Scientist: This site mixes greasy helical surfaces with charged and polar loops, so a binder must cover hydrocarbon without stranding polar groups. The target is a DinB family protein from Deinococcus.

Target sequence: MKTLPLTYRDYFTPQDLEGFSPQISRLVYGLEYVRANTLFAVQGLTTAQLDTQVLPGGNTTGMLLAHFAGTESGYQQLTFQGNENGFKRPENLLGAAGLRERDDDWLAHTFRPWDWTFDVSPQWCWFHVIEDELRHQGQIAILRKELERREQA

Starting binder: MIKTRIVKLGDNSFILVLDIYKDDDGKEKVNGVLFYLPSEKEIKTGEYPPLLIPVATIEKDDDWEEKMVEKAKEALEENGYDVDDMEVEED

Predicted complex (target, then binder):
């Protein structure tokens, strides 16, 4: 059984975390793994680079980081509080401490948010937080390549 | 509107991400989050401190940036950092 905090090597062997339900444990592993890889991808960028809009109307790297925090905040508000309007109202993240207070039965329960016509679970919501950040890591990689190219010009 | 700042504490670096928005009542607010930037050594070893530190949500008054920097100092102190030599790189 493992205890927080995790290190990067730990992400390769997810297991039960002391004080957490088994599926909540694996969710914490995934959230921390994707976040670590995001921060590896932005390491060494300057404030100017983080705030550069590479494509007209496109996201900056800083905007993508804010999006990751805002998406996690939005699903925290949706799943912990039932607040369907939280995606435009960021709140402070609870991280693993918030998930610690939930168990696998909570993770699997179902509800129907917004105007959707089918049920979802907190398990899908928190998987989507991971998946969304992972998808945007590819965007960060592309932005970084262009920023590095501009520094050589 | 999103703004970022690099925060330095000795050999440690963070990105302070600032999200300026309007709440349901039309009041301007600022949310701050710190992302720890692992060193190349920490990336290789895989051993690093927590990567995300929530800071605060404050009202966007005339002094909001100075207030957010002070909130960031408080959050860093709560996480065990010595903030005496903290530097914030401006855009």
């Amino acid at each position: 059984m493992k205890t927080l905090p995790l290190t990067y090597r730990d992400y390769f062997t997810p297991q039960d975390l002391e004080g957490f339900s088994p599926q909540i444990s694996r969710l914490v592993y995934g959230l921390e793994y994707v976040r670590a890889n995001t921060l590896f991808a932005v390491q060494g960028l300057t404030t100017a680079q983080l705030d550069t809009q590479v494509l007209p109307g496109g996201n900056t790297t800083g905007m993508l980081l804010a999006h990751f925090a805002g998406t996690e905040s939005g699903y925290q508000q949706l799943t912990f509080q039932g607040n369907e309007n939280g995606f435009k109202r960021p709140e402070n993240l609870l991280g693993a401490a918030g998930l610690r207070e939930r168990d696998d039965d909570w993770l699997a329960h179902t509800f129907r948010p917004w105007d959707w016509t089918f049920d979802v679970s907190p398990q899908w919501c928190w998987f989507h937080v991971i998946e969304d950040e992972l998808r945007h890591q590819g965007q960060i990689a592309i932005l970084r390549k262009e920023l590095e190219r501009r520094e050589q010009a | 509107m999103i703004k970022t700042r690099i925060v330095k504490l000795g050999d440690n670096s963070f990105i302070l991400v600032l999200d300026i928005y309007k709440d349901d009542d039309g009041k301007e607010k600022v949310n701050g989050v710190l992302f720890y930037l692992p060193s190349e050594k920490e990336i290789k070893t895989g051993e690093y401190p927590p990567l995300l530190i929530p800071v605060a949500t404050i009202e966007k008054d005339d002094d909001w940036e100075e207030k957010m920097v002070e909130k960031a100092k408080e959050a860093l102190e709560e996480n065990g950092y010595d903030v005496d030599d903290m530097e914030v790189e401006e855009d």

Colleague: Structures and outcomes alike are computed predictions, with nothing measured in a lab. Initially, the binder's strands lie against target Leu50, Leu65 and Ala66, while its loops reach target Phe40 and Leu93.

Scientist: The first trial gives the binder glycine in place of Asn31 and lysine in place of Ile43. What happens?

Colleague: Predicted affinity is far higher, and this becomes the working design. Glycine gives up a strand contact with target Pro90, while lysine, on the binder's helix, still rests against target Phe40. These contacts don't explain the gain.

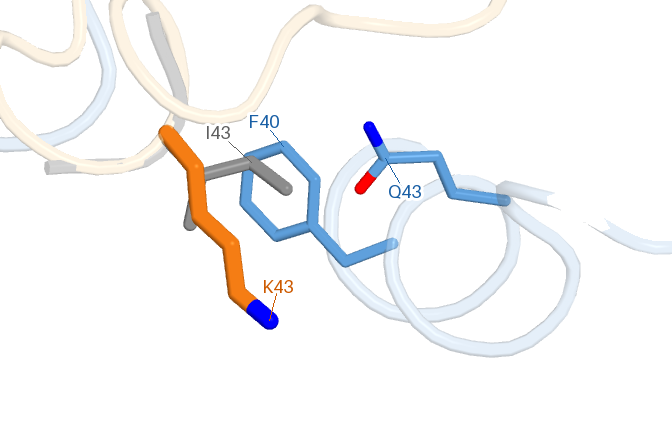
Lysine in place of Ile43 near target Phe40 and Gln43, with the old side chain gray, the new orange and target residues blue. In every panel, a dashed line is a polar contact in that particular model; the discussion ignores those that don't recur across predictions.

Scientist: What about phenylalanine in place of both Tyr48 and Pro54?

Colleague: Computed binding goes down. In the binder's loop, Phe48 lies against target Tyr8 and Phe40 but lacks the hydroxyl for tyrosine's hydrogen bond to Tyr11. Position 54 loses target Leu93 and only grazes Asn92. Either loss could matter.

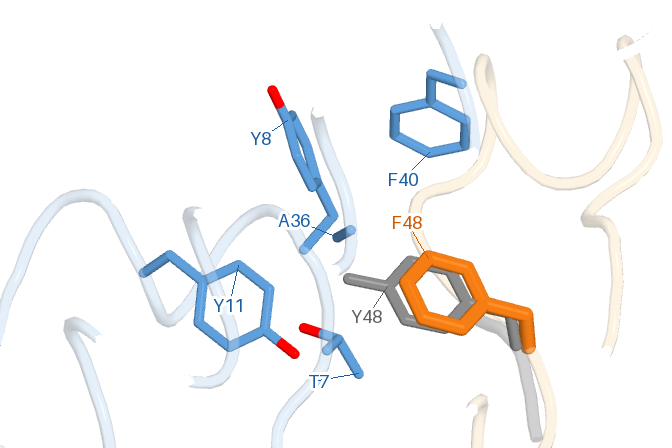
Phenylalanine in place of Tyr48, near target Tyr8, Tyr11 and Phe40.

Scientist: And aspartate in place of both Glu47 and Pro54?

Colleague: That ranks lower. The shorter Asp47 hardly reaches target Thr7, and Asp54 loses proline's fit against target Asn92 and Leu93. A carboxylate is plausibly a poor neighbour for that leucine.

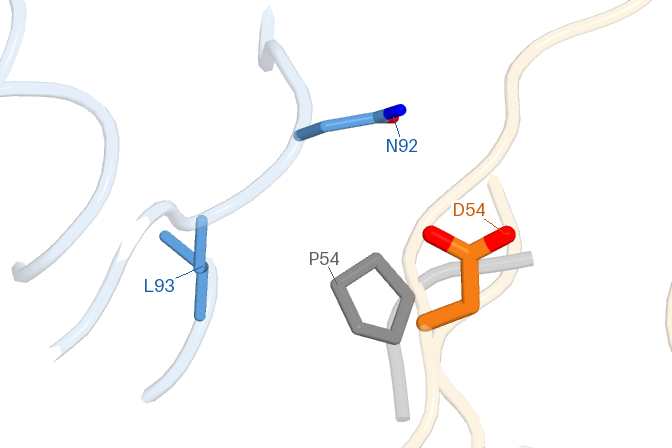
Aspartate in place of Pro54, near target Asn92 and Leu93.

Scientist: Serine in place of Val33, with aspartate in place of Glu89?

Colleague: The pair comes out far behind in the prediction. Valine covers target Ala69 from the third strand, whereas the small, polar serine scarcely meets it. That seems the likelier cause, since either acid at 89 only brushes target Thr47.

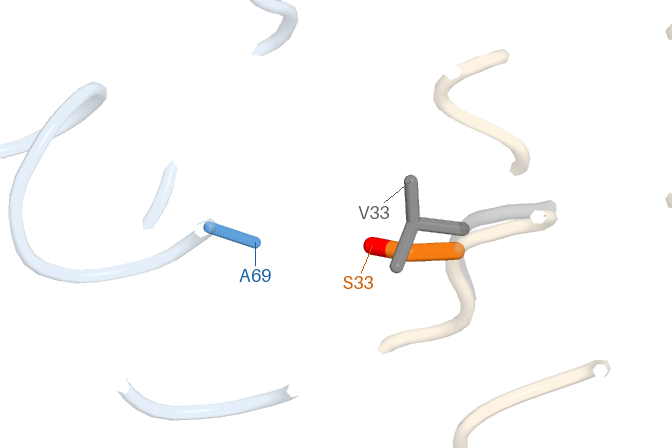
Serine in place of Val33, near target Ala69.

Scientist: How about arginine in place of Lys43, with aspartate in place of both Glu47 and Glu89?

Colleague: Predicted affinity is much lower, although every charge is preserved. Arginine keeps target Phe40, Asp47 again slips from target Thr7, and position 89 stays peripheral. Binder Asp19 even gains a salt bridge to target Arg89, so the size of the drop is unexplained.

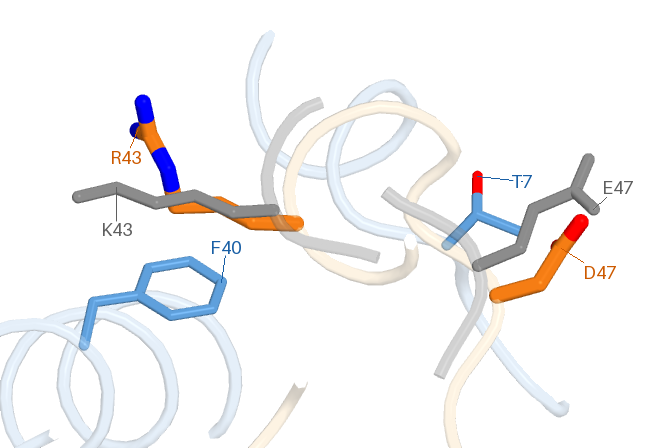
Arginine in place of Lys43 and aspartate in place of Glu47, near target Phe40 and Thr7.

Scientist: Serine in place of Asp19, and phenylalanine in place of Leu52?

Colleague: Computed binding falls sharply, and the binder cannot be placed reliably. Beforehand, Asp19 has no steady partner, while Leu52 sits against target Leu93. A rigid ring may fit that loop badly.

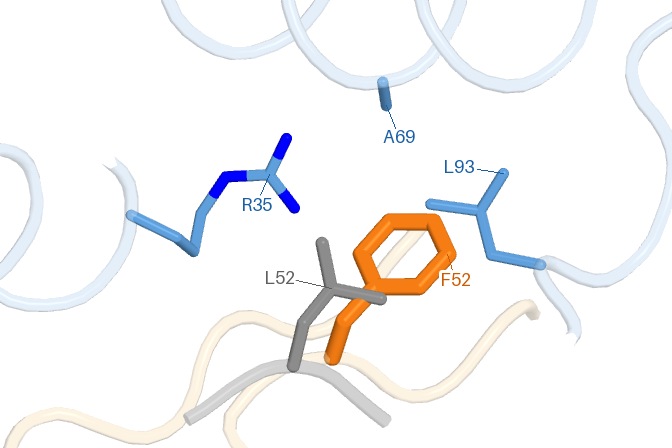
Phenylalanine in place of Leu52, with target Arg35, Ala69 and Leu93.

Scientist: Isoleucine in place of Leu51, and proline in place of Asp91?

Colleague: The ranking is essentially unchanged, so neither is kept. Position 51 loses its hold on target Arg35, Ala36 and Leu39. At the binder's tail, proline removes a negative charge near target Asp51 and meets Thr47. The effects may cancel.

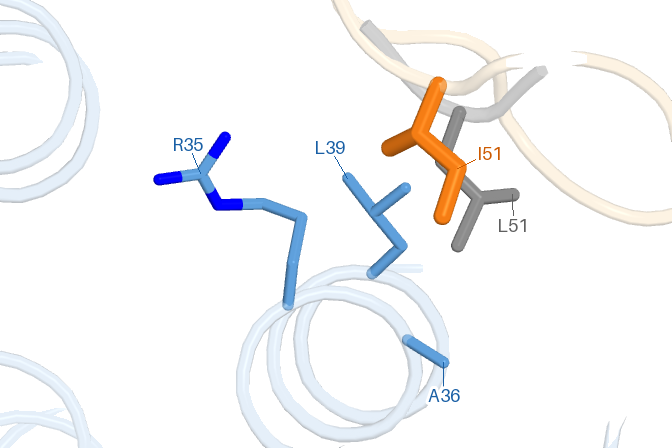
Isoleucine in place of Leu51, near target Arg35, Ala36 and Leu39.

Scientist: What does leucine in place of Ile15 do?

Colleague: It ranks far lower, with no trustworthy bound arrangement. Isoleucine reaches from the second strand to target Leu50 and Leu65. Leucine is equally large and similarly greasy, which suggests that branching near the backbone matters for the fit or the strand itself.

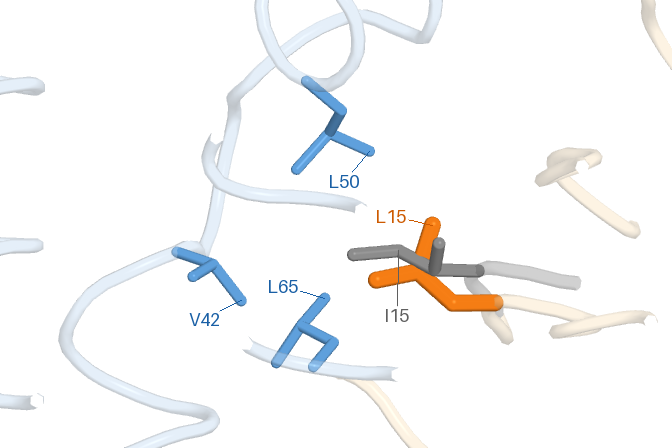
Leucine in place of Ile15, with target Val42, Leu50 and Leu65.

Scientist: Lysine in place of Ile2, isoleucine in place of Val17 and tryptophan in place of Tyr36?

Colleague: Predicted affinity is far lower, and the binder's position becomes uncertain. Ile2 and Val17 normally cover the target helix from Gly62 to Ala66, while Tyr36 skims target Leu39. Added charge or bulk could disrupt this, but no mutation is isolated.

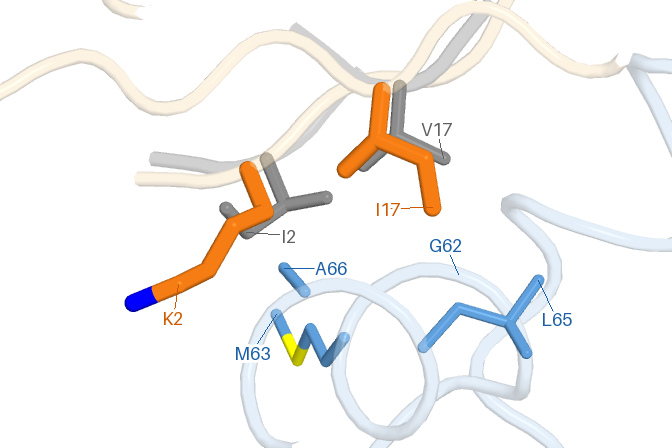
Lysine in place of Ile2 and isoleucine in place of Val17, with target Met63, Leu65 and Ala66.

Scientist: And tyrosine in place of Phe35?

Colleague: Computed binding goes up, and Tyr35 joins the working design. This third-strand ring keeps its contacts with target Arg35, Leu39 and Leu65, and adds hydrogen bonding to the backbone of Leu65 and Ala69. The hydroxyl apparently supplies a polar anchor without sacrificing packing.

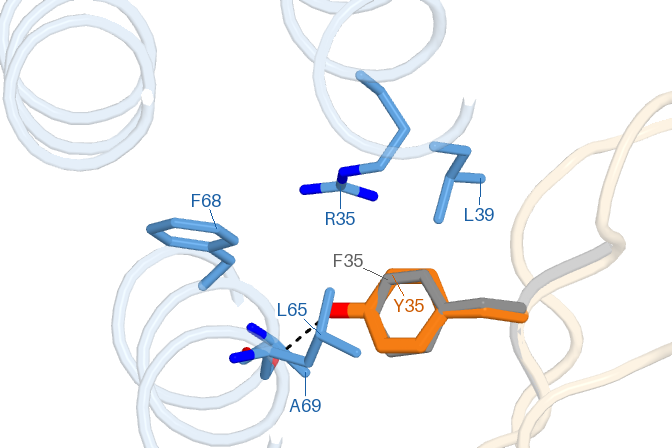
Tyrosine in place of Phe35, near target Arg35, Leu39, Leu65 and Ala69.

Scientist: Leucine in place of Ile2, with glutamate in place of Asp24?

Colleague: This trial comes out far behind in the prediction. Leucine touches the same target residues, Gly62, Met63 and Ala66, while loop position 24 trades a glancing contact with target Lys88 for a salt bridge to Arg89. The contacts offer no clear explanation.

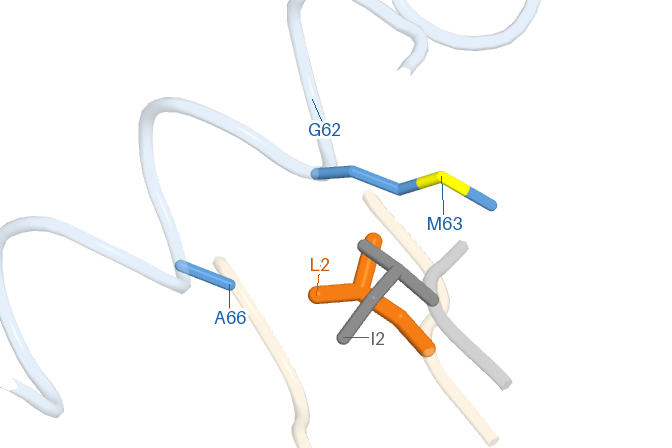
Leucine in place of Ile2, near target Gly62, Met63 and Ala66.

Scientist: Tyrosine in place of Lys43?

Colleague: It ranks much lower. Tyrosine keeps target Phe40, reaches Tyr8 and hydrogen-bonds to Asn37, but binder Pro38 and Tyr48 both lose Phe40. The ring may displace its neighbours.

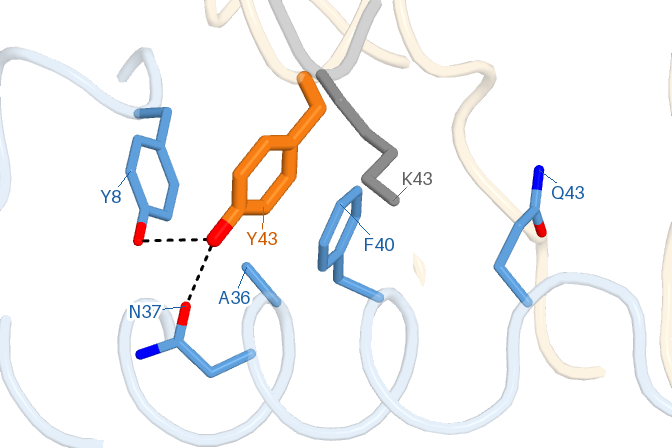
Tyrosine in place of Lys43, near target Tyr8, Asn37 and Phe40.

Scientist: And isoleucine in place of Lys43, restoring the starting residue?

Colleague: Computed binding goes down steeply, even though isoleucine retains target Phe40 and adds target Gln43. This isolates lysine's value in the working design. Its charge or flexibility may help, but the contacts don't show how.

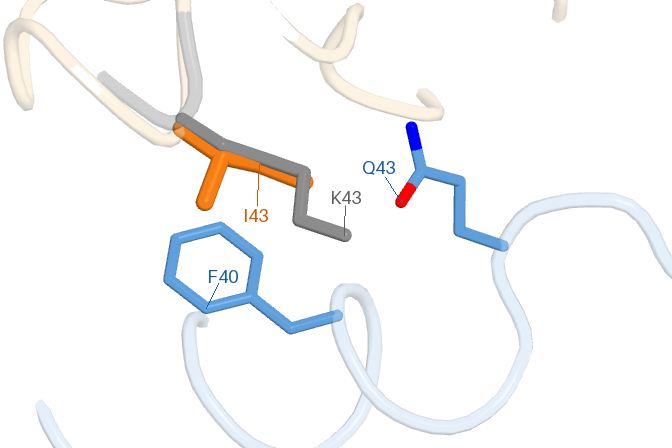
Isoleucine in place of Lys43, near target Phe40 and Gln43.

Scientist: Asparagine in place of Gly31, phenylalanine in place of Tyr48 and proline in place of Ile53?

Colleague: Together they come out ahead in the prediction, and all enter the working design. Positions 31 and 53 go from no steady partner to gripping a target loop: Asn31 hydrogen-bonds to the backbone of target Pro90, and Pro53 meets target Leu93. Phe48 loses the bond to target Tyr11 but adds Ala36 and Leu39 to Tyr8 and Phe40. It also appears in an earlier losing pair, so its own contribution is uncertain.

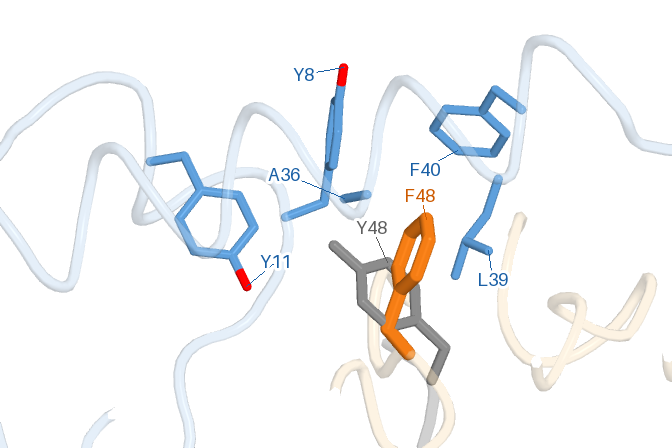
Phenylalanine in place of Tyr48, near target Tyr8, Ala36, Leu39 and Phe40.

Scientist: Threonine in place of Val17, and tryptophan in place of Asp19?

Colleague: Predicted affinity is far lower. On the second strand, threonine keeps target Leu65 but loses Ala66. Tryptophan exchanges aspartate's salt bridge to target Arg89 for contact with Pro90, whose hydrogen bond to binder Asn31 disappears. Either misplaced polarity or excess bulk could be responsible.

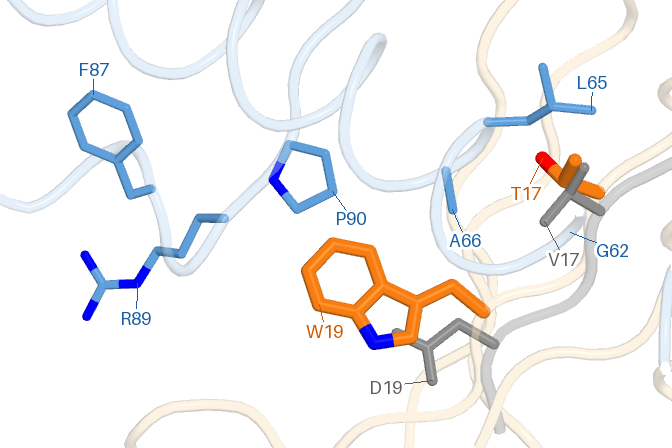
Threonine in place of Val17 and tryptophan in place of Asp19, near target Leu65, Ala66, Arg89 and Pro90.

Scientist: Alanine in place of Ile2, arginine in place of Val33 and phenylalanine in place of Leu52?

Colleague: Computed binding drops a long way. Alanine still meets target Met63, and arginine keeps target Ala69 while reaching Leu93, bringing charge to a greasy patch. Phe52 loses leucine's contacts with target Leu93, Leu94 and Gly95, and binder Asp19 loses its salt bridge. The damage may be shared.

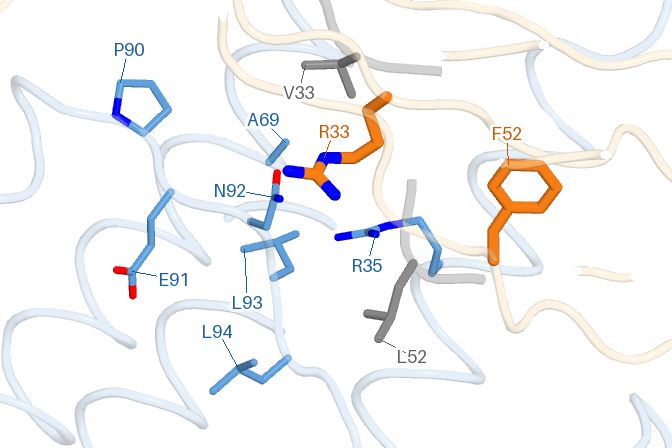
Arginine in place of Val33 and phenylalanine in place of Leu52, near target Ala69, Leu93 and Leu94.

Scientist: Which design ranks highest overall?

Colleague: The one carrying Tyr35, Lys43, Phe48 and Pro53, with Asn31 restored. Its predicted affinity is far above the start's, and its interface is confidently modelled.

Final binder: MIKTRIVKLGDNSFILVLDIYKDDDGKEKVNGVLYYLPSEKEKKTGEFPPLLPPVATIEKDDDWEEKMVEKAKEALEENGYDVDDMEVEED

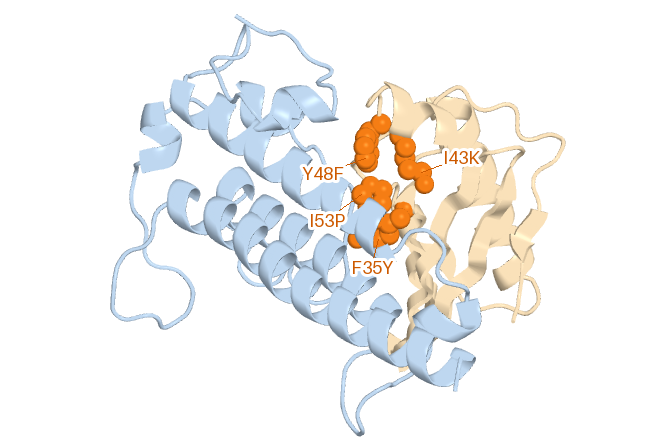
The final complex, with the target pale blue, the binder pale orange and side chains differing from the start as orange spheres.

Scientist: So what does this target want from a binder?

Colleague: Most clearly, the predictions favor isoleucine at 15 against target Leu50 and Leu65, tyrosine at 35 for packing plus backbone hydrogen bonding, and lysine at 43 beside target Phe40. Combined mutations suggest keeping branched hydrophobic residues at binder positions 2, 17, 33 and 52, an aromatic ring at 48, and Asp19, Asn31 and Pro53 along the target loop from Arg89 to Leu93.

They disfavor leucine at 15, tyrosine or isoleucine at 43 and, less certainly, phenylalanine at 52, a shorter acid at 47 or replacing Pro54. Neither similar chemistry nor an extra contact guarantees higher predicted affinity here.